# An antibody Fv at the Thr-to-Asp loop of proteinase inhibitor I13

Our target is proteinase inhibitor I13: MASICEQVEQGKTSWPELVGETGECAATTIKNENPLVNTRIILEGTVIPLIYICDRVLIWVNDKGITIQTPTIG

We start from this antibody Fv: VH: QVQLVQSGAEVKKPGASVKVSCKGSGYTFTRSFIHWVRQAPGQRLEWIGEILPSNGNTKYNQKFKGRVTLTVDISASTAYMELSSLRSEDTAVYYCARLPYVSGRGGGLDIWGQGTLVTVSS VL: DVVMTQSPLSLPVTPGEPASISCRSSQSLVDFEGDNMLNWYLQKPGQSPQLLIYGASNRASGVPDRFSGSGSGTDFTLKISRVEAEDVGVYYCMQIYQPPATFGQGTKVEIK

The site centers on a target loop running from Thr46 to Asp55, with a hydrophobic stretch from Val47 to Ile53. Nearby are Arg40 and Arg56 on strands, and Glu6 and Glu9 on a helix. Numbering is sequential along each chain. Antibody residues always carry VH or VL, and all others belong to the target. All structures and effects on binding here are computational predictions, not experimental measurements.

## CDR-H3 and the VL loops

We begin with VH S103G and VL F32H, a mutant that ranks about level with the start, which remains the parent. VH Ser103 hydrogen-bonds to Asp55, and glycine cannot. VL Phe32 lies against a broad patch including Ile42, Ile48 and Leu58, whereas histidine engages only Arg40. The pose shifts, breaking the backbone bonds of VH Val102 and the VL Glu33 salt bridge. New contacts, such as VH Asn55 with Thr72, may compensate.

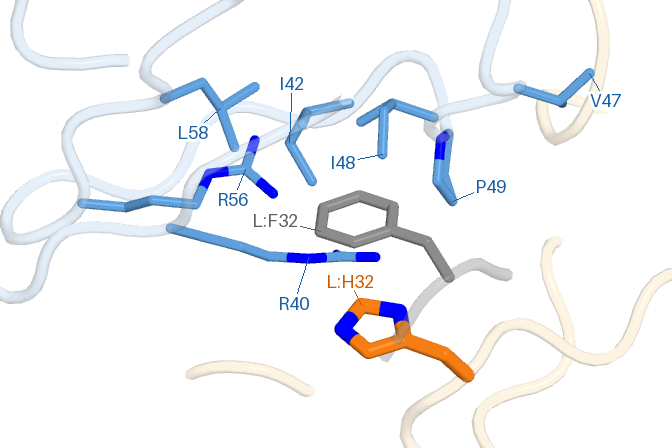
VL F32H, with the old side chain gray, the new one orange, and target residues including Arg40, Ile42 and Leu58 blue. In every panel, a dashed line is a polar contact in that particular model; only those that persist from model to model count as bonds in the text.

Combining VH Y101I, VL M37A and VL Y97L has a negative predicted effect. The new isoleucine and leucine keep their predecessors' partners, but alanine hardly reaches Pro49, where VL Met37 covers Pro49 and Ile51. CDR-H3 also loses hydrogen bonds to Tyr52 and Asp55. Either loss could matter, and we keep the parent.

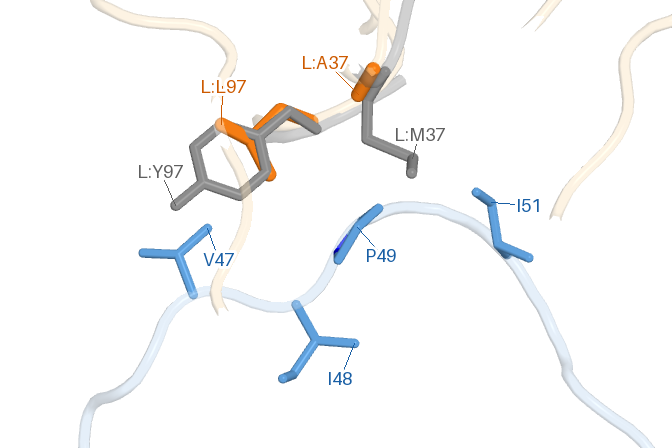
VL Y97L and VL M37A beside Val47, Pro49 and Ile51.

With VH Y101F and VH V102T, the mutant ranks higher and becomes the parent. Without its hydroxyl, the ring still rests on Tyr52 but leaves Cys54. Threonine, a polar residue shaped like valine, preserves the backbone hydrogen bonds to Tyr52 and Cys54. Elsewhere, contacts with Ile51 and Asp55 drop away, so the contacts leave this gain unexplained.

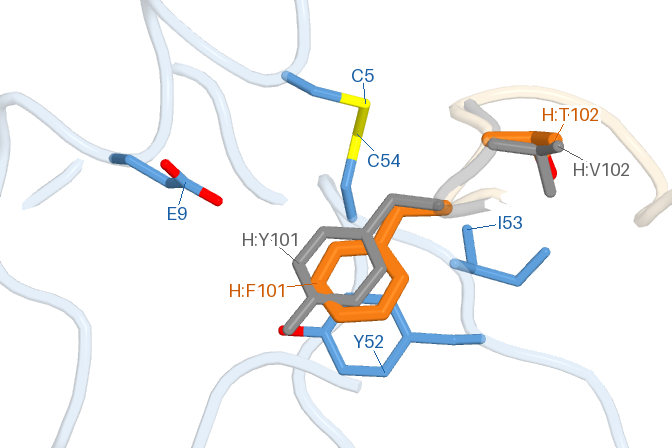
VH V102T and VH Y101F near Tyr52, Ile53 and Cys54.

Now take VL Y97R alone, which is expected to give a stronger binder. The tyrosine in CDR-L3 leans on Val47 and Pro49, while arginine hydrogen-bonds to the Val47 backbone. Even a hydrophobic loop has polar backbone atoms, and satisfying one plausibly outweighs the contacts that CDR-L1 gives up with Thr46 and Arg56. We carry the arginine forward.

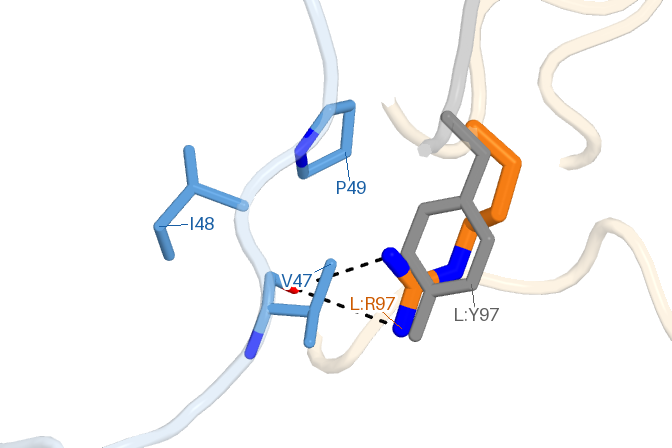
VL Y97R beside Val47, Ile48 and Pro49.

The mutant with VH R31D, VH L99Y and VL I96L ranks lower and is set aside. VH Arg31 forms salt bridges with Glu6 and Glu9, but aspartate makes no lasting contact and may be repelled. Tyrosine adds packing on Ile51, and leucine on Leu50, yet VH Thr102 loses its backbone bond to Tyr52. We cannot separate these effects.

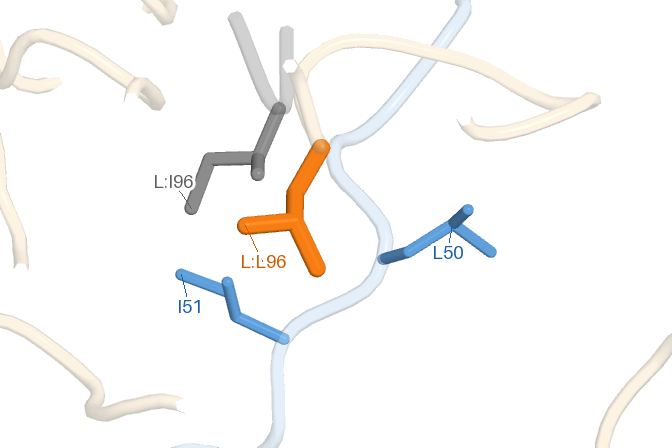
VL I96L next to Leu50 and Ile51.

For VH F101G, VL V30L and VL R97L, the predicted effect is negative, so the parent stands. Glycine removes the ring that covers Tyr52, and VL Leu97 trades the Val47 hydrogen bond for packing on Pro49. VL position 30 has no steady contact with either side chain. Added VH packing along Leu50 to Tyr52 apparently does not make up the difference.

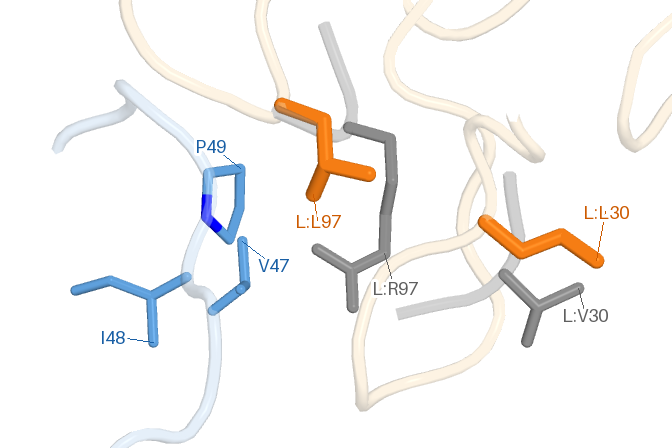
VL R97L and VL V30L with Val47, Ile48 and Pro49.

Next come VH F101Y, VH T102V and VL R97F, which together rank far lower and are dropped. The VH substitutions restore the starting residues, and contacts with Ile51 and Asp55 return. VL Phe97 sits against Val47 and Pro49, but its side chain cannot donate a hydrogen bond. The fall probably reflects undoing both earlier gains at once.

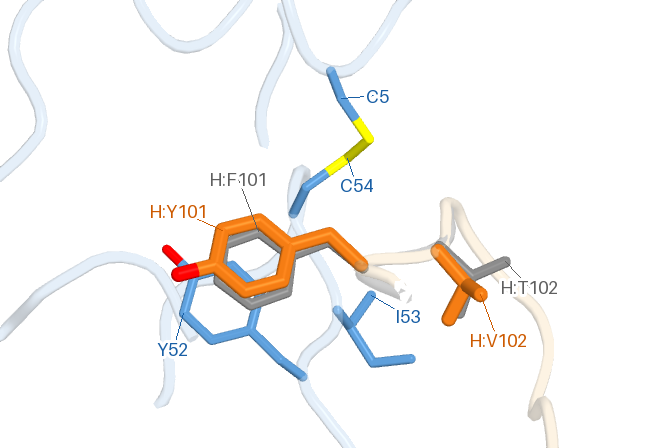
VH T102V and VH F101Y near Tyr52, Ile53 and Cys54.

## Around Pro49 and Leu50

The single substitution VL A101F is expected to make a much weaker binder, and we leave it behind. The CDR-L3 alanine only grazes Leu50, and phenylalanine packs against it. However, VL Ile96 loses its backbone bond to Leu50, and VL Arg97 its bond to Val47. The likely reading is that the bulky ring pushes the two loops out of hydrogen-bonding alignment.

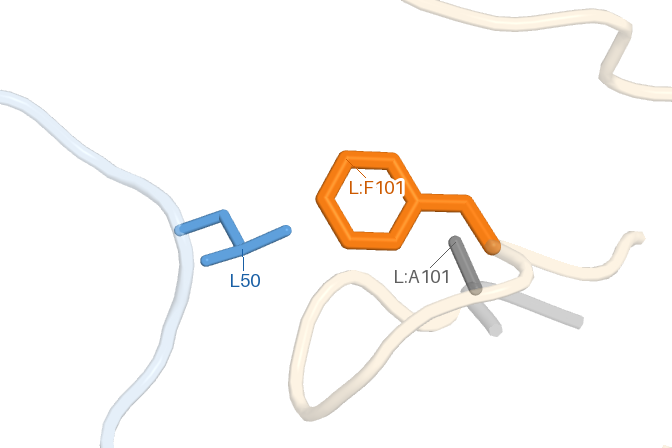
VL A101F beside Leu50.

Put together VH T102E, VL D31Y and VL P99L, and the mutant ranks far below the parent, which we retain. Glutamate keeps the backbone bonds to Tyr52 and Cys54, and leucine still meets Leu50. VL Tyr31 reaches beyond Pro49 to Ile48, Ile51 and Arg56, while its neighbor VL Phe32 loses Ile48 and Leu58. The rings may compete for space, though any of the substitutions could be responsible.

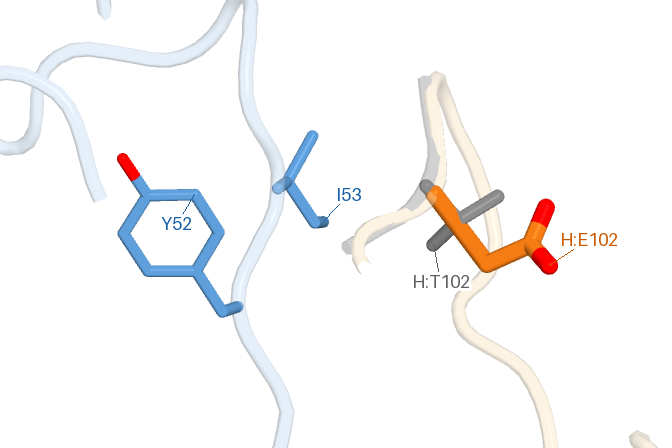
VH T102E next to Tyr52 and Ile53.

## The acidic helix

VH R31S on its own has an essentially neutral predicted effect, and the parent keeps its arginine. Serine gives up the salt bridges to Glu6 and Glu9 and puts nothing in their place. This suggests that the bridges contribute little overall, as often happens when water can solvate the separated charges.

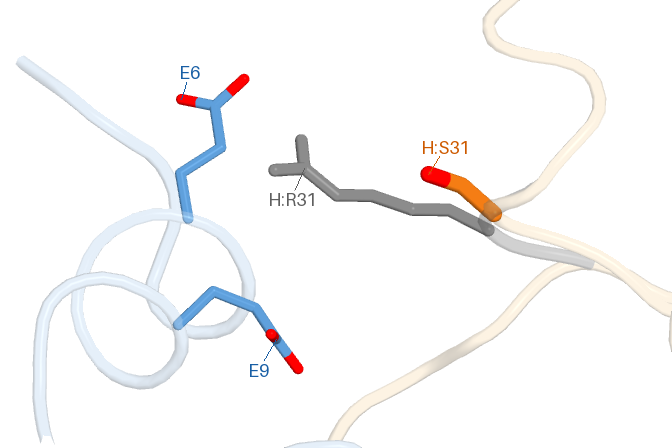
VH R31S with Glu6 and Glu9.

## Along the loop from Val47 to Cys54

With VH G107A, VL M37Q and VL P99A, the predicted effect is positive, and we have a new parent. VH Ala107 just brushes Ile51, glutamine keeps Pro49 but releases Ile51, and VL Ala99 eases away from Leu50. Meanwhile, VL Phe32 gains packing on Pro49, and VL Glu33 a salt bridge to Arg56. The benefit may come from a better-seated CDR-L1, but no single substitution can take the credit.

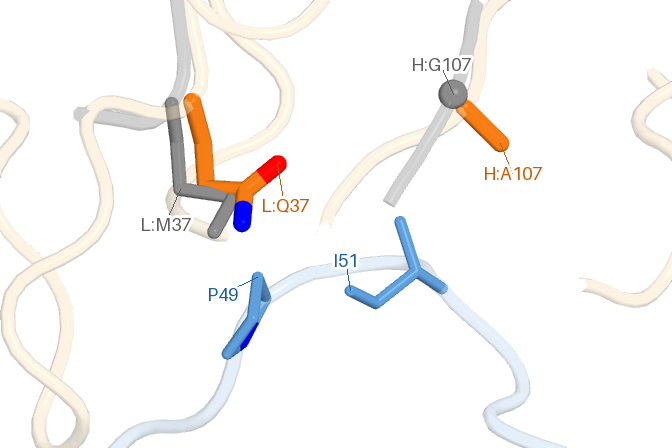
VL M37Q and VH G107A beside Pro49 and Ile51.

A mutant carrying VH F101P, VL Q37L and VL R97L ranks far lower and is not kept. Proline touches Cys5 as well as Tyr52, and VL Leu37 adds Ile51, so hydrophobic contact is plentiful. But VL Leu97 again forfeits the Val47 hydrogen bond, and proline may constrain the backbone next to VH Thr102.

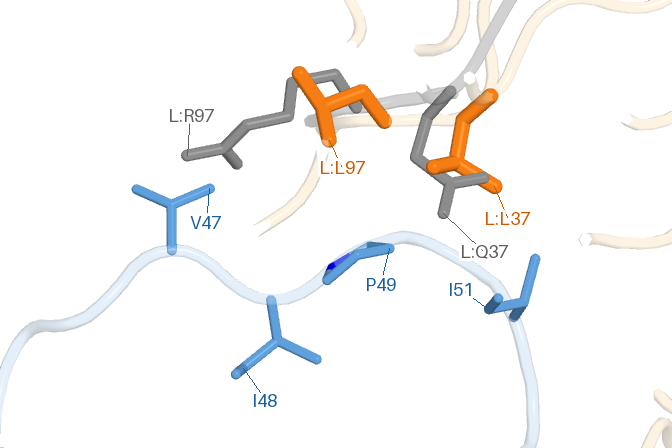
VL R97L and VL Q37L near Val47, Pro49 and Ile51.

VL I96T with VL Q98N is expected to weaken binding, leaving the parent in place. Threonine retains the backbone bond to Leu50, but asparagine, a carbon shorter than glutamine, scarcely reaches Val47. That lost packing, or greater polarity at VL position 96, could account for the result.

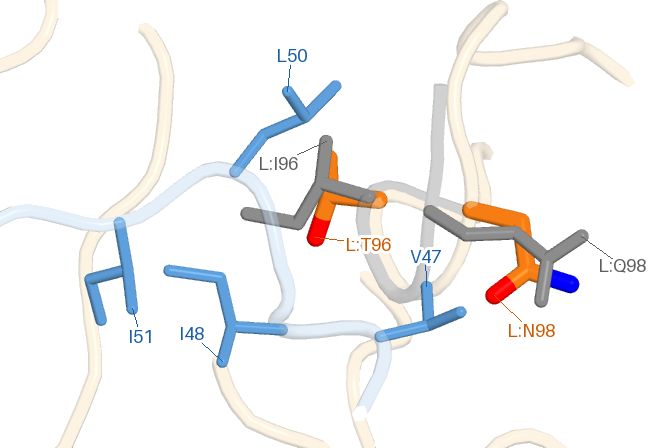
VL I96T and VL Q98N with Val47, Leu50 and Ile51.

The pair VH T102Y and VL I96Q ranks lower, so neither is adopted. Both positions keep their backbone bonds to the target loop, while the framework residue VH Trp47 loses contact with Leu50. The contacts offer no firm explanation, but side chains seem to matter even where the backbone does the bonding.

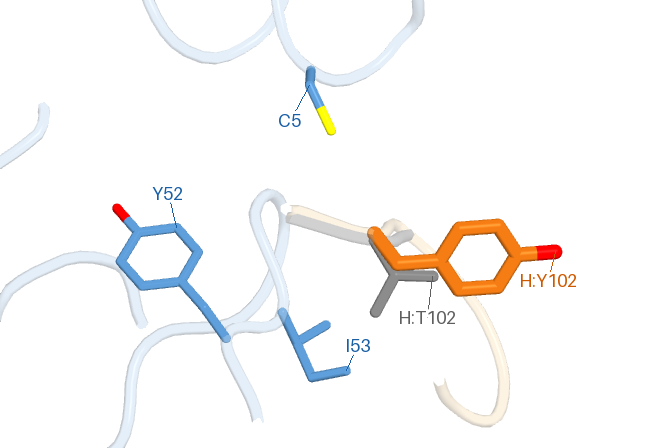
VH T102Y near Cys5, Tyr52 and Ile53.

VH K59R with VH G106Y leaves the ranking about the same, and the parent stays. Arginine lies against Leu50 as lysine does, presumably through its hydrocarbon stem, and tyrosine only skims Ile51, like glycine. VH Trp47 loses Leu50 here too, so that loss alone is unlikely to explain the previous mutant.

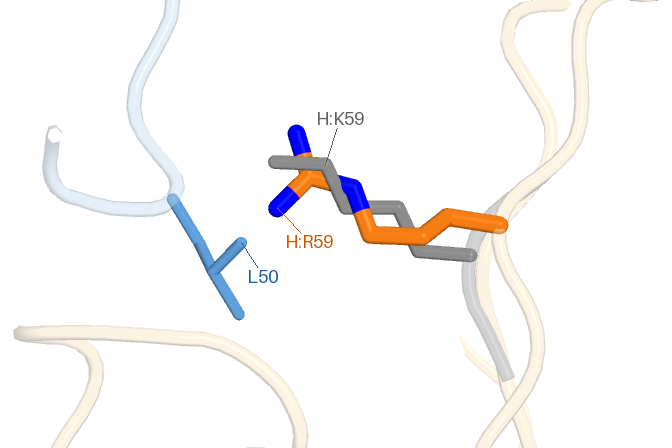
VH K59R beside Leu50.

For VH G106N, we expect no real change in binding, and we stay with the parent. Asparagine is as marginal to Ile51 as glycine, which suggests a tolerant position at the edge of the interface.

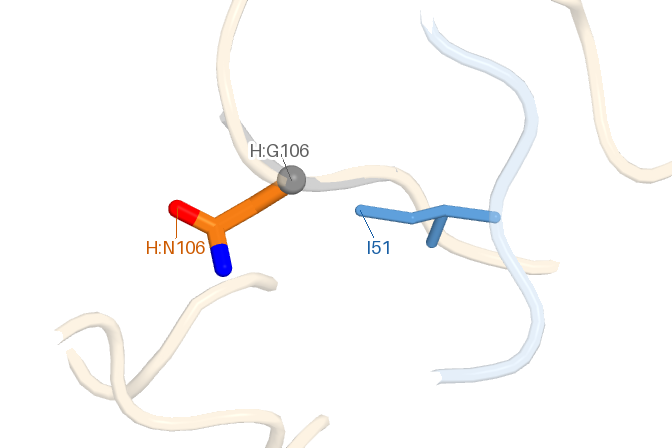
VH G106N next to Ile51.

## The whole interface

The best design carries VH Y101F, VH V102T, VH G107A, VL M37Q, VL Y97R and VL P99A. It ranks far higher than the start, and its interface is predicted with confidence.

Here is its sequence: VH: QVQLVQSGAEVKKPGASVKVSCKGSGYTFTRSFIHWVRQAPGQRLEWIGEILPSNGNTKYNQKFKGRVTLTVDISASTAYMELSSLRSEDTAVYYCARLPFTSGRGAGLDIWGQGTLVTVSS VL: DVVMTQSPLSLPVTPGEPASISCRSSQSLVDFEGDNQLNWYLQKPGQSPQLLIYGASNRASGVPDRFSGSGSGTDFTLKISRVEAEDVGVYYCMQIRQAPATFGQGTKVEIK

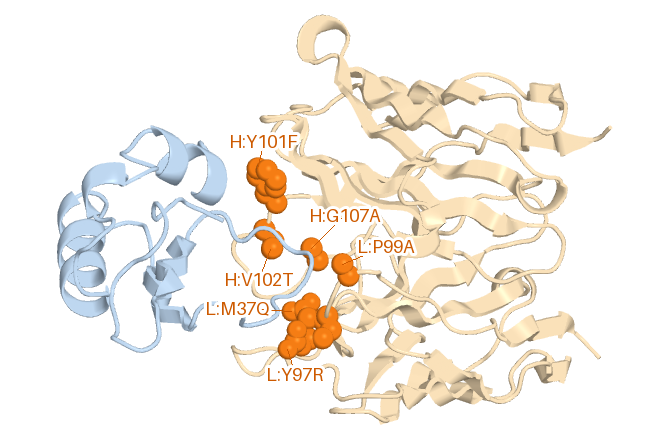
The final complex, with the target pale blue, the binder pale orange, and side chains that differ from the start as orange spheres.

So what does this target want? The predictions favor a binder that hydrogen-bonds along the loop's backbone: VH Thr102 to Tyr52 and Cys54, VL Ile96 to Leu50, and VL Arg97 to Val47. Arginine at VL position 97 is the only gain shown in isolation. The cases for a compact threonine at VH position 102, isoleucine at VL position 96 and VH Phe101 against Tyr52 rest on combined substitutions.

Around that core, the favored design has aromatic VL Phe32 on the hydrophobic patch, acidic VL Glu33 at Arg40 and Arg56, and VL Gln37 and VL Gln98 long enough to reach Pro49 and Val47. VH position 31 tolerates serine, and VH position 106 tolerates asparagine.

The predictions argue against a bulky ring at VL position 101 and, less directly, against one at VL position 31 or a hydrophobic residue in place of VL Arg97. In these models, extra packing is a poor trade for hydrogen bonds to the backbone of Val47 and Leu50.